Mutating a minibinder against a DUF302 domain-containing protein

The target was a DUF302 domain-containing protein from an Actinomycetota bacterium.

Target sequence: MSKLFPAITAAKSFGVAIPMAQAHDQVLAALHAGGYHHVDDQSAEIKAEHGNTALFVYGTVSGDIAIALAASPSAEYPVSLDVQFHEIEGGTQVVANASYMRPITYMGAPRFGPQARKWHEACDRAITVVVDSCGVPV

Starting binder sequence: PDRFLDVMRELGLSDRNIRIYQEHPDEIRELFEIWKAKGLLAPFKPKNDRDALRVFLRMLFRYIDANMQ

Here is the predicted structure of the unmutated complex.
Amino acid sequence: MSKLFPAITAAKSFGVAIPMAQAHDQVLAALHAGGYHHVDDQSAEIKAEHGNTALFVYGTVSGDIAIALAASPSAEYPVSLDVQFHEIEGGTQVVANASYMRPITYMGAPRFGPQARKWHEACDRAITVVVDSCGVPV
Amino acid sequence: PDRFLDVMRELGLSDRNIRIYQEHPDEIRELFEIWKAKGLLAPFKPKNDRDALRVFLRMLFRYIDANMQ
């Protein structure tokens, strides 16, 4: 069944020719430099968040705030990021998953329109931070 | 009987709003139960469940109308 308010996610899995500890440290540094918060840093996994969760809590239950949220830039749209590192032959496999942060109403953005686009942009930006931190993509 | 549709018609919600509900009835019904359980309707002090449903549908479709053009 197609959802009216689907979850919005982005994912990428890629290999890099650097040791796992180096890939981990480079991603961690890039996330801190990018303003990510609530960073949960483990040796093989980093979890982090970006955006303005408080701003979006009220927007889904108020029509006036919902219009203002549609005008907000994608950098305000809250996302969660999960980066996993696996040793592989010749380097490290990096698995990045970004997801919109569901508001307290349990609604996402509409399937189409400006909020949907901005959530996709926010998720894609999180993935790009991870990819760029690892150097030359393969 | 579909009390969601009855209330939507009572509120004078558009044919487009009704069609959206008819295409996603289970999701919208589930959202109503979640909003009740999370206390999101309590500030409006609904008198009964049907009054809570009126508030919910009015708020939900105002959001939909603003963000789904």

All structures and binding effects described here were predicted by computer, and none was measured.

Round 1 mutated the binder's leucine 13 to phenylalanine and asparagine 48 to serine, and the result was superior to the starting design by the score. Neither loop position held a steady target contact before or after, so the contacts did not explain the gain. This variant became the template, the best design so far and the base for further mutations.

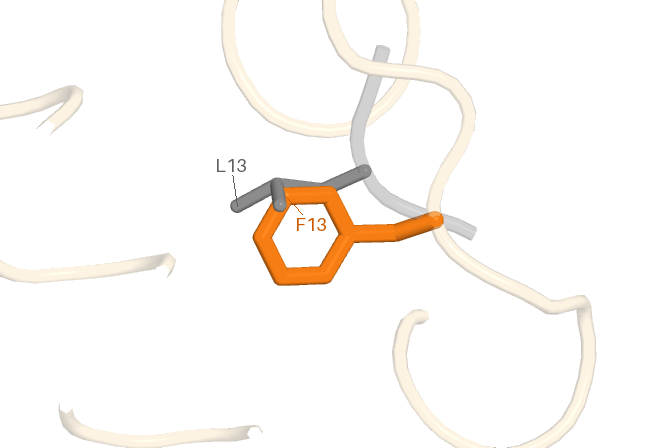
Binder leucine 13 to phenylalanine, with the old side chain gray and the new one orange; target residues, blue in close-ups, are too distant to appear. Here and below, any dashes link polar atoms that lie close in one sampled model; a bond that most other predictions lack is treated as absent in the text.

Round 2 changed tryptophan 35 to asparagine in helix 3, and the modelled interface deteriorated. The tryptophan had hydrogen-bonded to the backbone of target Thr105 and lain against Thr105 and Met107, whereas asparagine touched only target Tyr106. A small amide probably could not match the indole's reach and nonpolar surface.

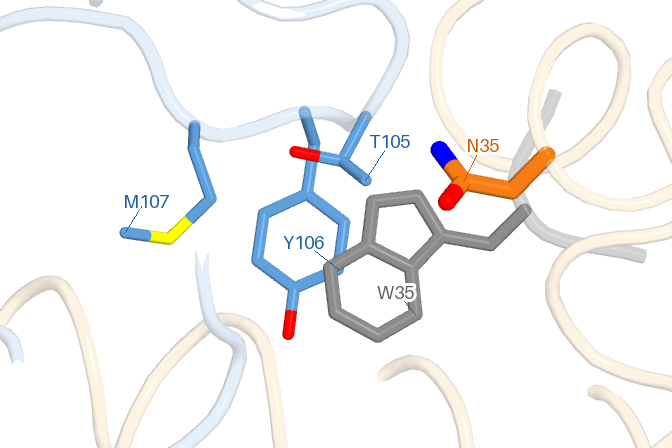
Binder tryptophan 35 to asparagine, beside target Thr105, Tyr106 and Met107.

In round 3, leucine 40 to isoleucine in helix 4 and arginine 62 to leucine in helix 5 gave a design inferior by the score. Binder residue 40 kept target Thr105 but lost Ile104, perhaps because isoleucine branches closer to the backbone. Binder residue 62 stayed against target Gly63, and a new contact between binder Ala66 and target Ala66 did not compensate.

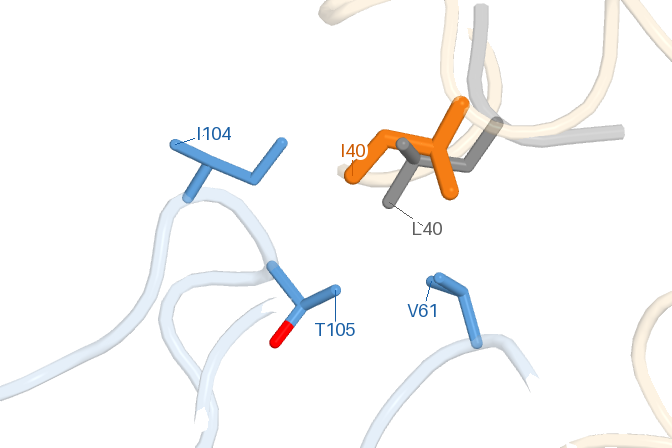
Binder leucine 40 to isoleucine, near target Val61, Ile104 and Thr105.

Round 4 combined lysine 38 to methionine, tyrosine 63 to asparagine and methionine 68 to aspartate. By the model, binding became far less likely, and no reliable pose emerged. In the template, Tyr63 on helix 5 had nestled among target Phe5, Thr60 and Ala66 while hydrogen-bonding to the backbone of Met107 and Gly108. Binder Lys38 and Met68 had rested on target Tyr106 and Phe112, respectively. Short polar groups at 63 and 68 plausibly suited these greasy surfaces poorly.

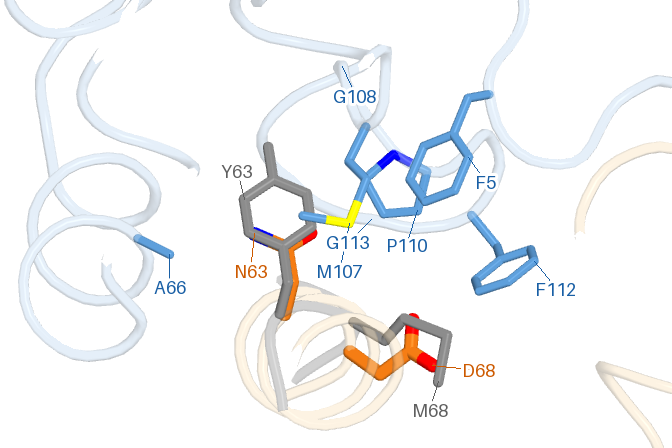
Binder tyrosine 63 to asparagine and methionine 68 to aspartate, overlaid on the template's pose near target Phe5, Met107 and Phe112.

Round 5 paired tryptophan 35 to histidine with tyrosine 63 to phenylalanine, and the modelled interface deteriorated sharply. The binder could not be placed with confidence. Phenylalanine lacks the hydroxyl that had bonded to the target backbone, and histidine offers less surface for target Thr105 and Met107. Either loss could have been responsible.

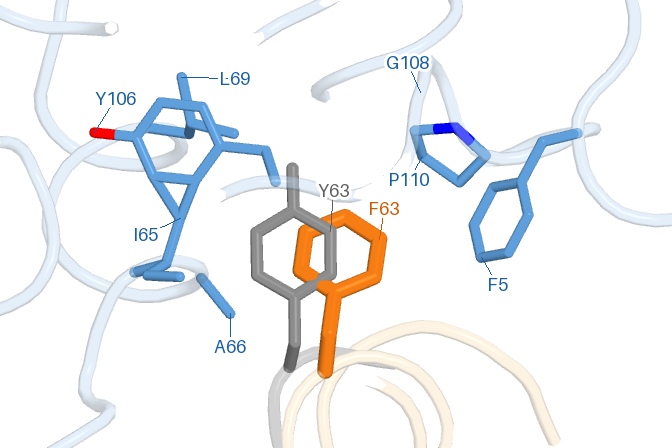
Binder tyrosine 63 to phenylalanine, among target Phe5, Ala66, Gly108 and Pro110.

Round 6 tried glutamate 27 to glycine, lysine 38 to alanine and tyrosine 63 to phenylalanine. This was far inferior by the score, with no dependable pose. Binder Glu27 in helix 3 had leaned on target Lys3 and Leu4 and hydrogen-bonded to the backbone of Leu4 and Phe5. Glycine removed that side chain and may have loosened the helix, while the Tyr63 hydroxyl and most of Lys38 also disappeared from the binder.

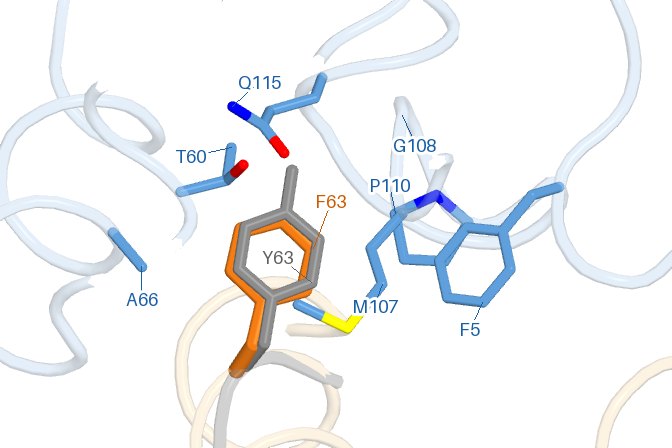
Binder tyrosine 63 to phenylalanine, overlaid on the template's pose near target Phe5, Met107 and Gly108.

With histidine 24 to aspartate and glutamate 27 to isoleucine, the round 7 design was much less likely to bind, by the model. Its placement was uncertain. The binder's loop residue His24 had touched target Met1 and Leu4 and hydrogen-bonded to Arg111 and the Ser2 backbone. Aspartate offered no ring for that packing, and isoleucine's side chain could not accept the hydrogen bonds that glutamate had.

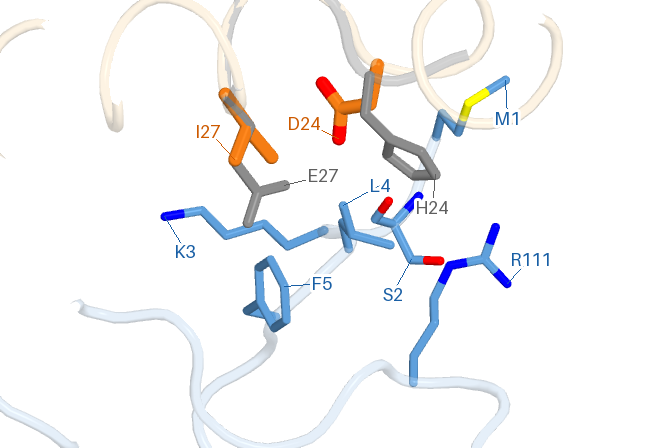
Binder histidine 24 to aspartate and glutamate 27 to isoleucine, overlaid on the template's pose beside target Met1 through Phe5 and Arg111.

Round 8 introduced histidine 24 to glutamate and tyrosine 63 to serine. The modelled interface deteriorated greatly, leaving no trustworthy pose. Serine retained a hydroxyl, but was presumably too short to reach the backbone of target Met107 and Gly108 or to fill the space beside Phe5. The binder's ring at 24 was lost as well.

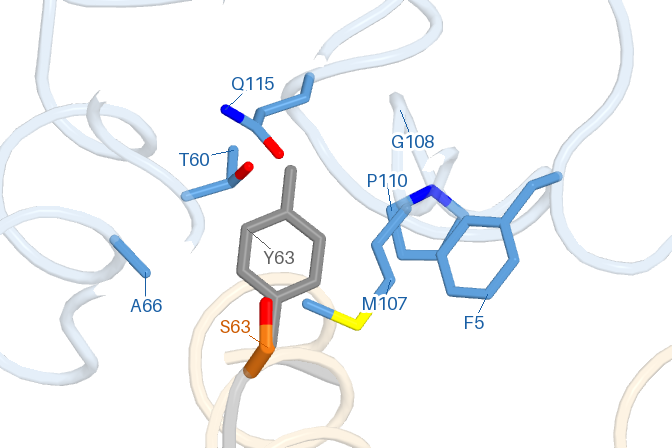
Binder tyrosine 63 to serine, overlaid on the template's pose near target Phe5, Met107 and Gly108.

Round 9 changed histidine 24 to phenylalanine alone, which made binding more likely, by the model. The new ring gave up histidine's hydrogen bonds and lay against target Ser2, Lys3, Leu4, Arg111 and Phe112, suggesting that broader packing could replace polar bonds here. Elsewhere, binder Ala66 met target Ala66, and binder Leu31 left target Phe5. This became the template.

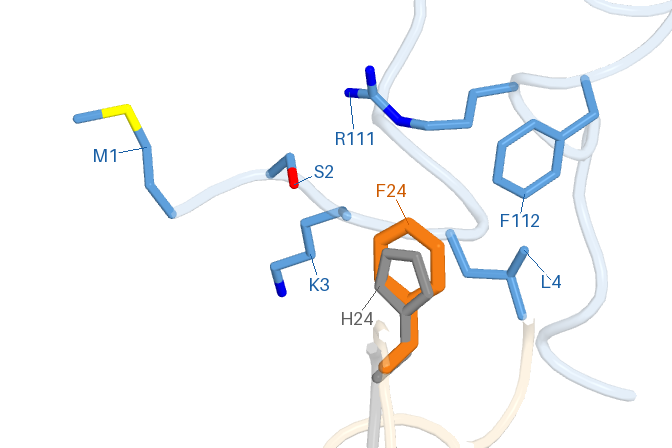
Binder histidine 24 to phenylalanine, among target Ser2, Leu4, Arg111 and Phe112.

Round 10 brought glutamate 23 to glutamine, isoleucine 34 to glycine and alanine 66 to lysine, and was far inferior by the score. No convincing pose was found. Binder Glu23 had only grazed target Phe112, but binder Ile34 had rested on target Tyr106, and binder Ala66 on target Ala66 and Ile67. Glycine may have left a gap, and lysine may have crowded a nonpolar contact.

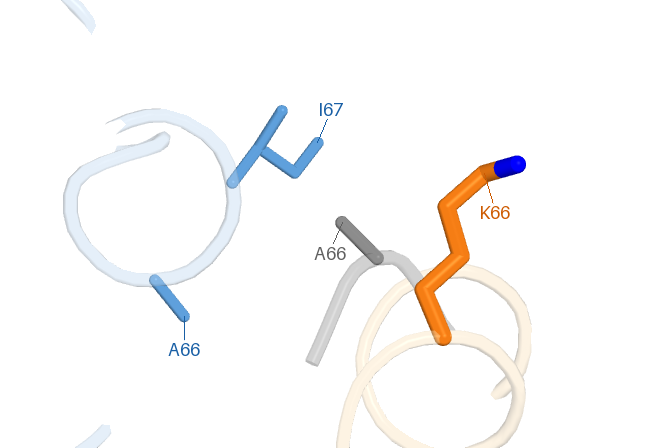
Binder alanine 66 to lysine, facing target Ala66 and Ile67.

Round 11 reverted phenylalanine 24 to histidine and added methionine 59 to tyrosine and asparagine 67 to glutamine, both in helix 5. The modelled interface improved, and all three were carried forward. Binder Tyr59 kept target Val61 and also reached Met107. Binder Gln67 stayed against target Pro110 and Gln115, adding a hydrogen bond from its own backbone to Gln115, while the restored histidine regained the backbone of target Ser2. Binder Glu23 also formed a salt bridge with target Arg111, and binder Phe44 met target Val61. The larger helix 5 side chains may have filled the interface better, though neither was tested alone.

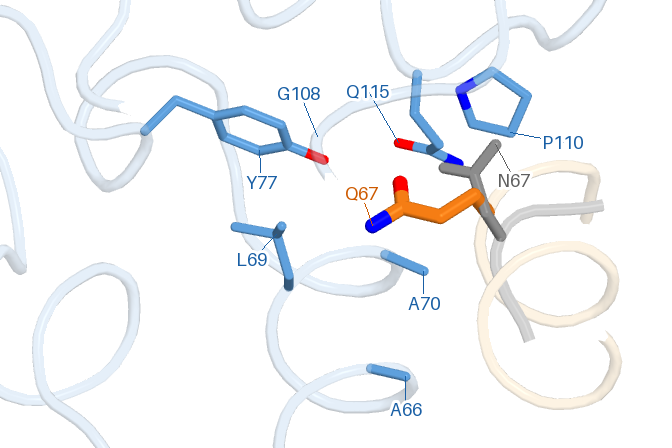
Binder asparagine 67 to glutamine, near target Ala66, Ala70, Pro110 and Gln115.

In round 12, glutamate 23 to isoleucine and glutamate 27 to glutamine left the design far less likely to bind, by the model. It had no reliable pose. Isoleucine could not keep the salt bridge to target Arg111. Glutamine preserved size but swapped an acceptor oxygen for a donor group, probably a poor match for the backbone NH groups of target Leu4 and Phe5.

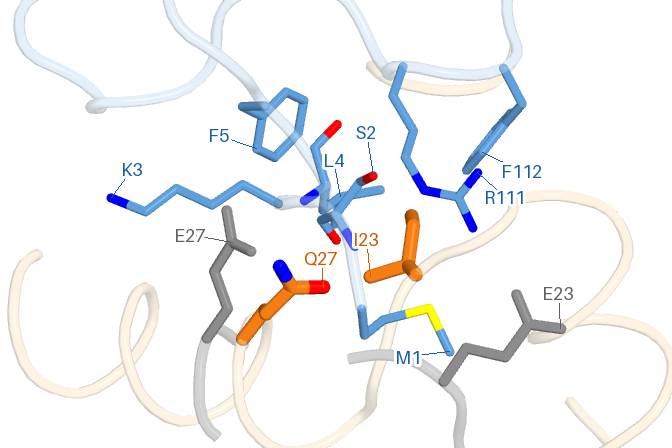
Binder glutamate 23 to isoleucine and glutamate 27 to glutamine, overlaid on the template's pose near target Leu4, Phe5 and Arg111.

Round 13, glutamate 23 to aspartate with arginine 62 to asparagine, was superior by the score and became the template. Binder Asp23 in helix 2 lost the salt bridge to target Arg111 and only brushed Met1. Binder Arg62 had skimmed target Gly63 and Asp64, whereas asparagine made no lasting contact. These losses did not explain the gain, but suggested that the salt bridge was dispensable.

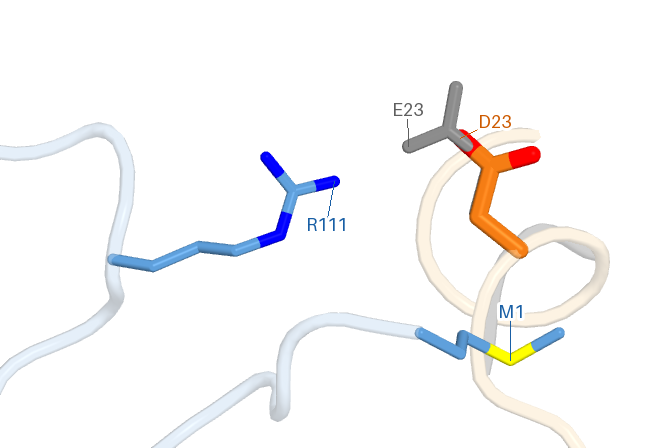
Binder glutamate 23 to aspartate, beside target Met1 and Arg111.

Round 14 mutated glutamate 27 to methionine and isoleucine 34 to methionine, and the modelled interface deteriorated severely. The binder's position became uncertain. Methionine might still have covered target Tyr106 from position 34, but at 27 it had no carboxylate for the backbone of target Leu4 and Phe5.

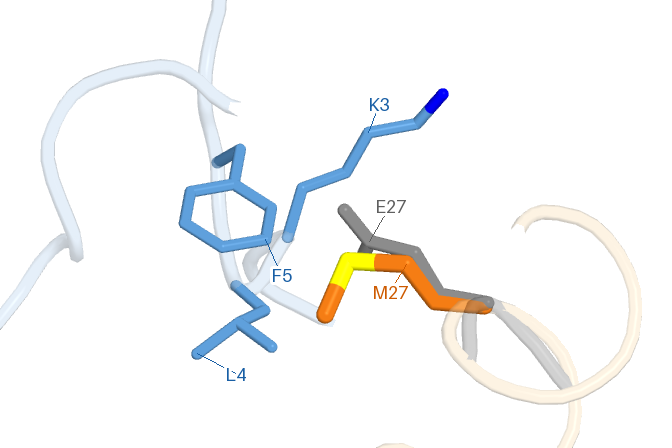
Binder glutamate 27 to methionine, overlaid on the template's pose beside target Lys3, Leu4 and Phe5.

Glutamate 27 to tryptophan and glutamine 67 to methionine, in round 15, proved far inferior by the score, again without a dependable pose. In this template, binder Gln67 had hydrogen-bonded to the backbone of target Ala66 while lying against Ala70, Pro110 and Gln115. Both mutations thus removed groups that had gripped the target backbone, and tryptophan's bulk may have added strain.

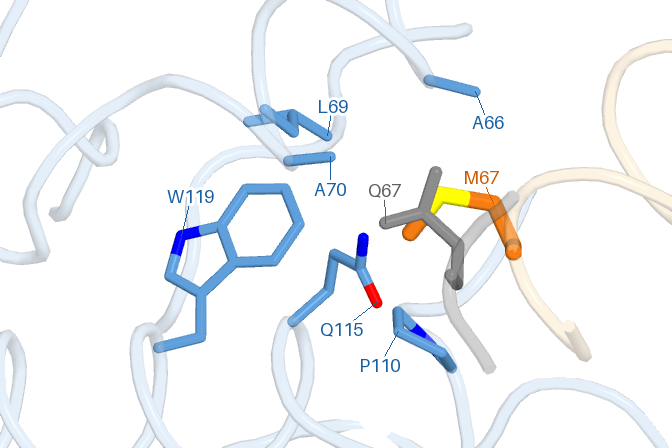
Binder glutamine 67 to methionine, among target Ala66, Ala70, Pro110 and Gln115.

Round 16 combined tryptophan 35 to methionine, isoleucine 64 to leucine and glutamine 67 to asparagine. By the model, the variant was much less likely to bind. Binder Met35 merely grazed target Thr105, losing the backbone bond and the packing against Val61 and Met107. Binder Leu64 kept target Leu4, Phe5 and Pro110 but lost Phe112. Binder Asn67 bonded to target Gln115 but no longer reached Ala66 or Ala70. Despite some new contacts elsewhere, packing seemed to have thinned in several places at once.

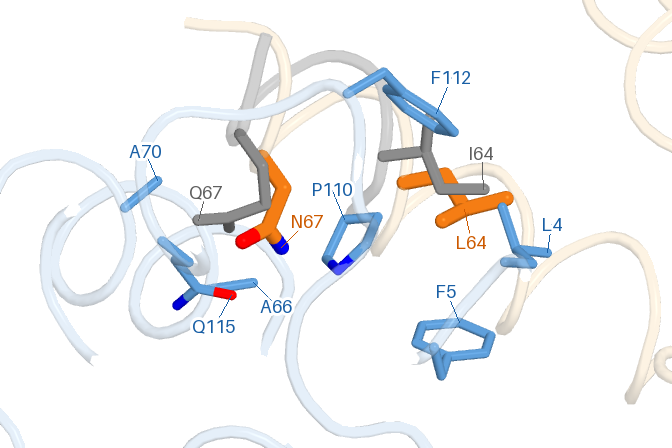
Binder isoleucine 64 to leucine and glutamine 67 to asparagine, near target Phe5, Pro110, Phe112 and Gln115.

Round 17 tried leucine 40 to tyrosine, phenylalanine 44 to histidine and glutamine 67 to tyrosine, and the modelled interface deteriorated steeply. No pose could be trusted. Binder Leu40 and Phe44 had both covered target Val61, which probably suited them better than more polar rings. Tyrosine may also have been too bulky for glutamine's place.

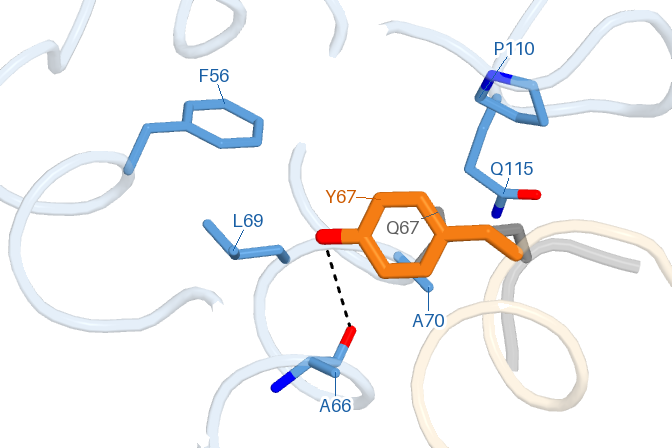
Binder glutamine 67 to tyrosine, among target Ala66, Ala70, Pro110 and Gln115.

Round 18 changed only glutamine 67 to arginine, with a result far inferior by the score. Arginine still bonded to the backbone of target Ala66 and touched Pro110 and Gln115, but lost the Ala70 contact and the bond to Gln115. Binder Trp35 also parted from target Val61, and binder Tyr59 from target Thr105. The longer, charged side chain may have shifted how the whole binder sat.

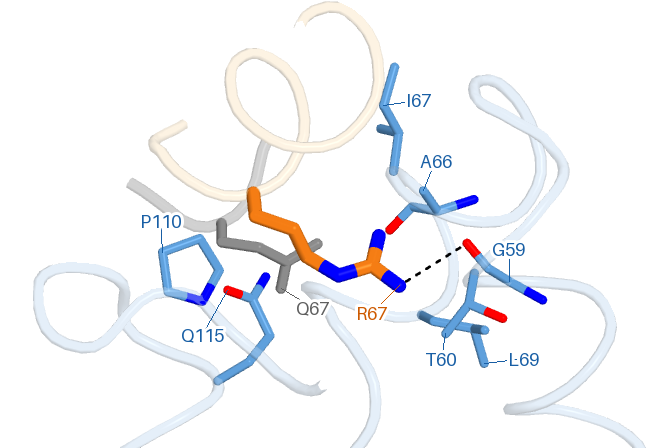
Binder glutamine 67 to arginine, near target Ala66, Pro110 and Gln115.

In round 19, glutamate 27 to alanine, tyrosine 59 to lysine and tyrosine 63 to phenylalanine made binding far less likely, by the model. The binder could not be placed reliably. It had lost backbone-bonding groups at 27 and 63, and lysine was probably a poor substitute for a ring lying against target Val61, Thr105 and Met107.

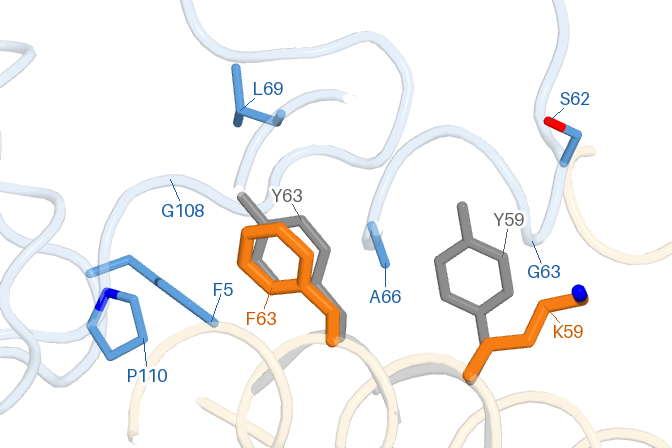
Binder tyrosine 59 to lysine and tyrosine 63 to phenylalanine, overlaid on the template's pose near target Phe5, Gly63, Ala66 and Gly108.

The best design overall came from round 13. It was far superior to the start by the score, had a confidently predicted interface, and carried the new residues Phe13, Asp23, Ser48, Tyr59, Asn62 and Gln67.

Final binder sequence: PDRFLDVMRELGFSDRNIRIYQDHPDEIRELFEIWKAKGLLAPFKPKSDRDALRVFLRYLFNYIDAQMQ

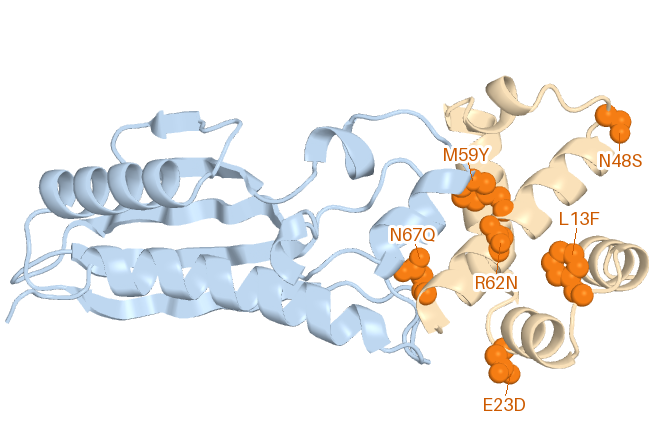
The final complex, with the target pale blue, the binder pale orange and side chains that differ from the start as orange spheres.

The predictions favored a binder that hydrogen-bonded to the target's backbone and surrounded those bonds with nonpolar packing. That meant a glutamate at binder position 27 for target Leu4 and Phe5, a tryptophan at 35 for target Thr105, a tyrosine at 63 for target Met107 and Gly108, and a glutamine at 67 for target Ala66. Single mutations supported the choices at 35 and 67. Positions 27 and 63 changed only alongside others, although every such variant was predicted to be far worse.

Around these, the model favored histidine or phenylalanine at binder position 24, and nonpolar or aromatic side chains at 34, 40, 44, 59 and 64 to cover target Leu4, Phe5, Val61, Tyr106 and Met107. Binder positions 23 and 62 needed little contact. The changes to avoid, by these predictions, were removing the carboxylate at 27 or the phenol at 63, shrinking Trp35, and putting a longer, charged side chain at 67.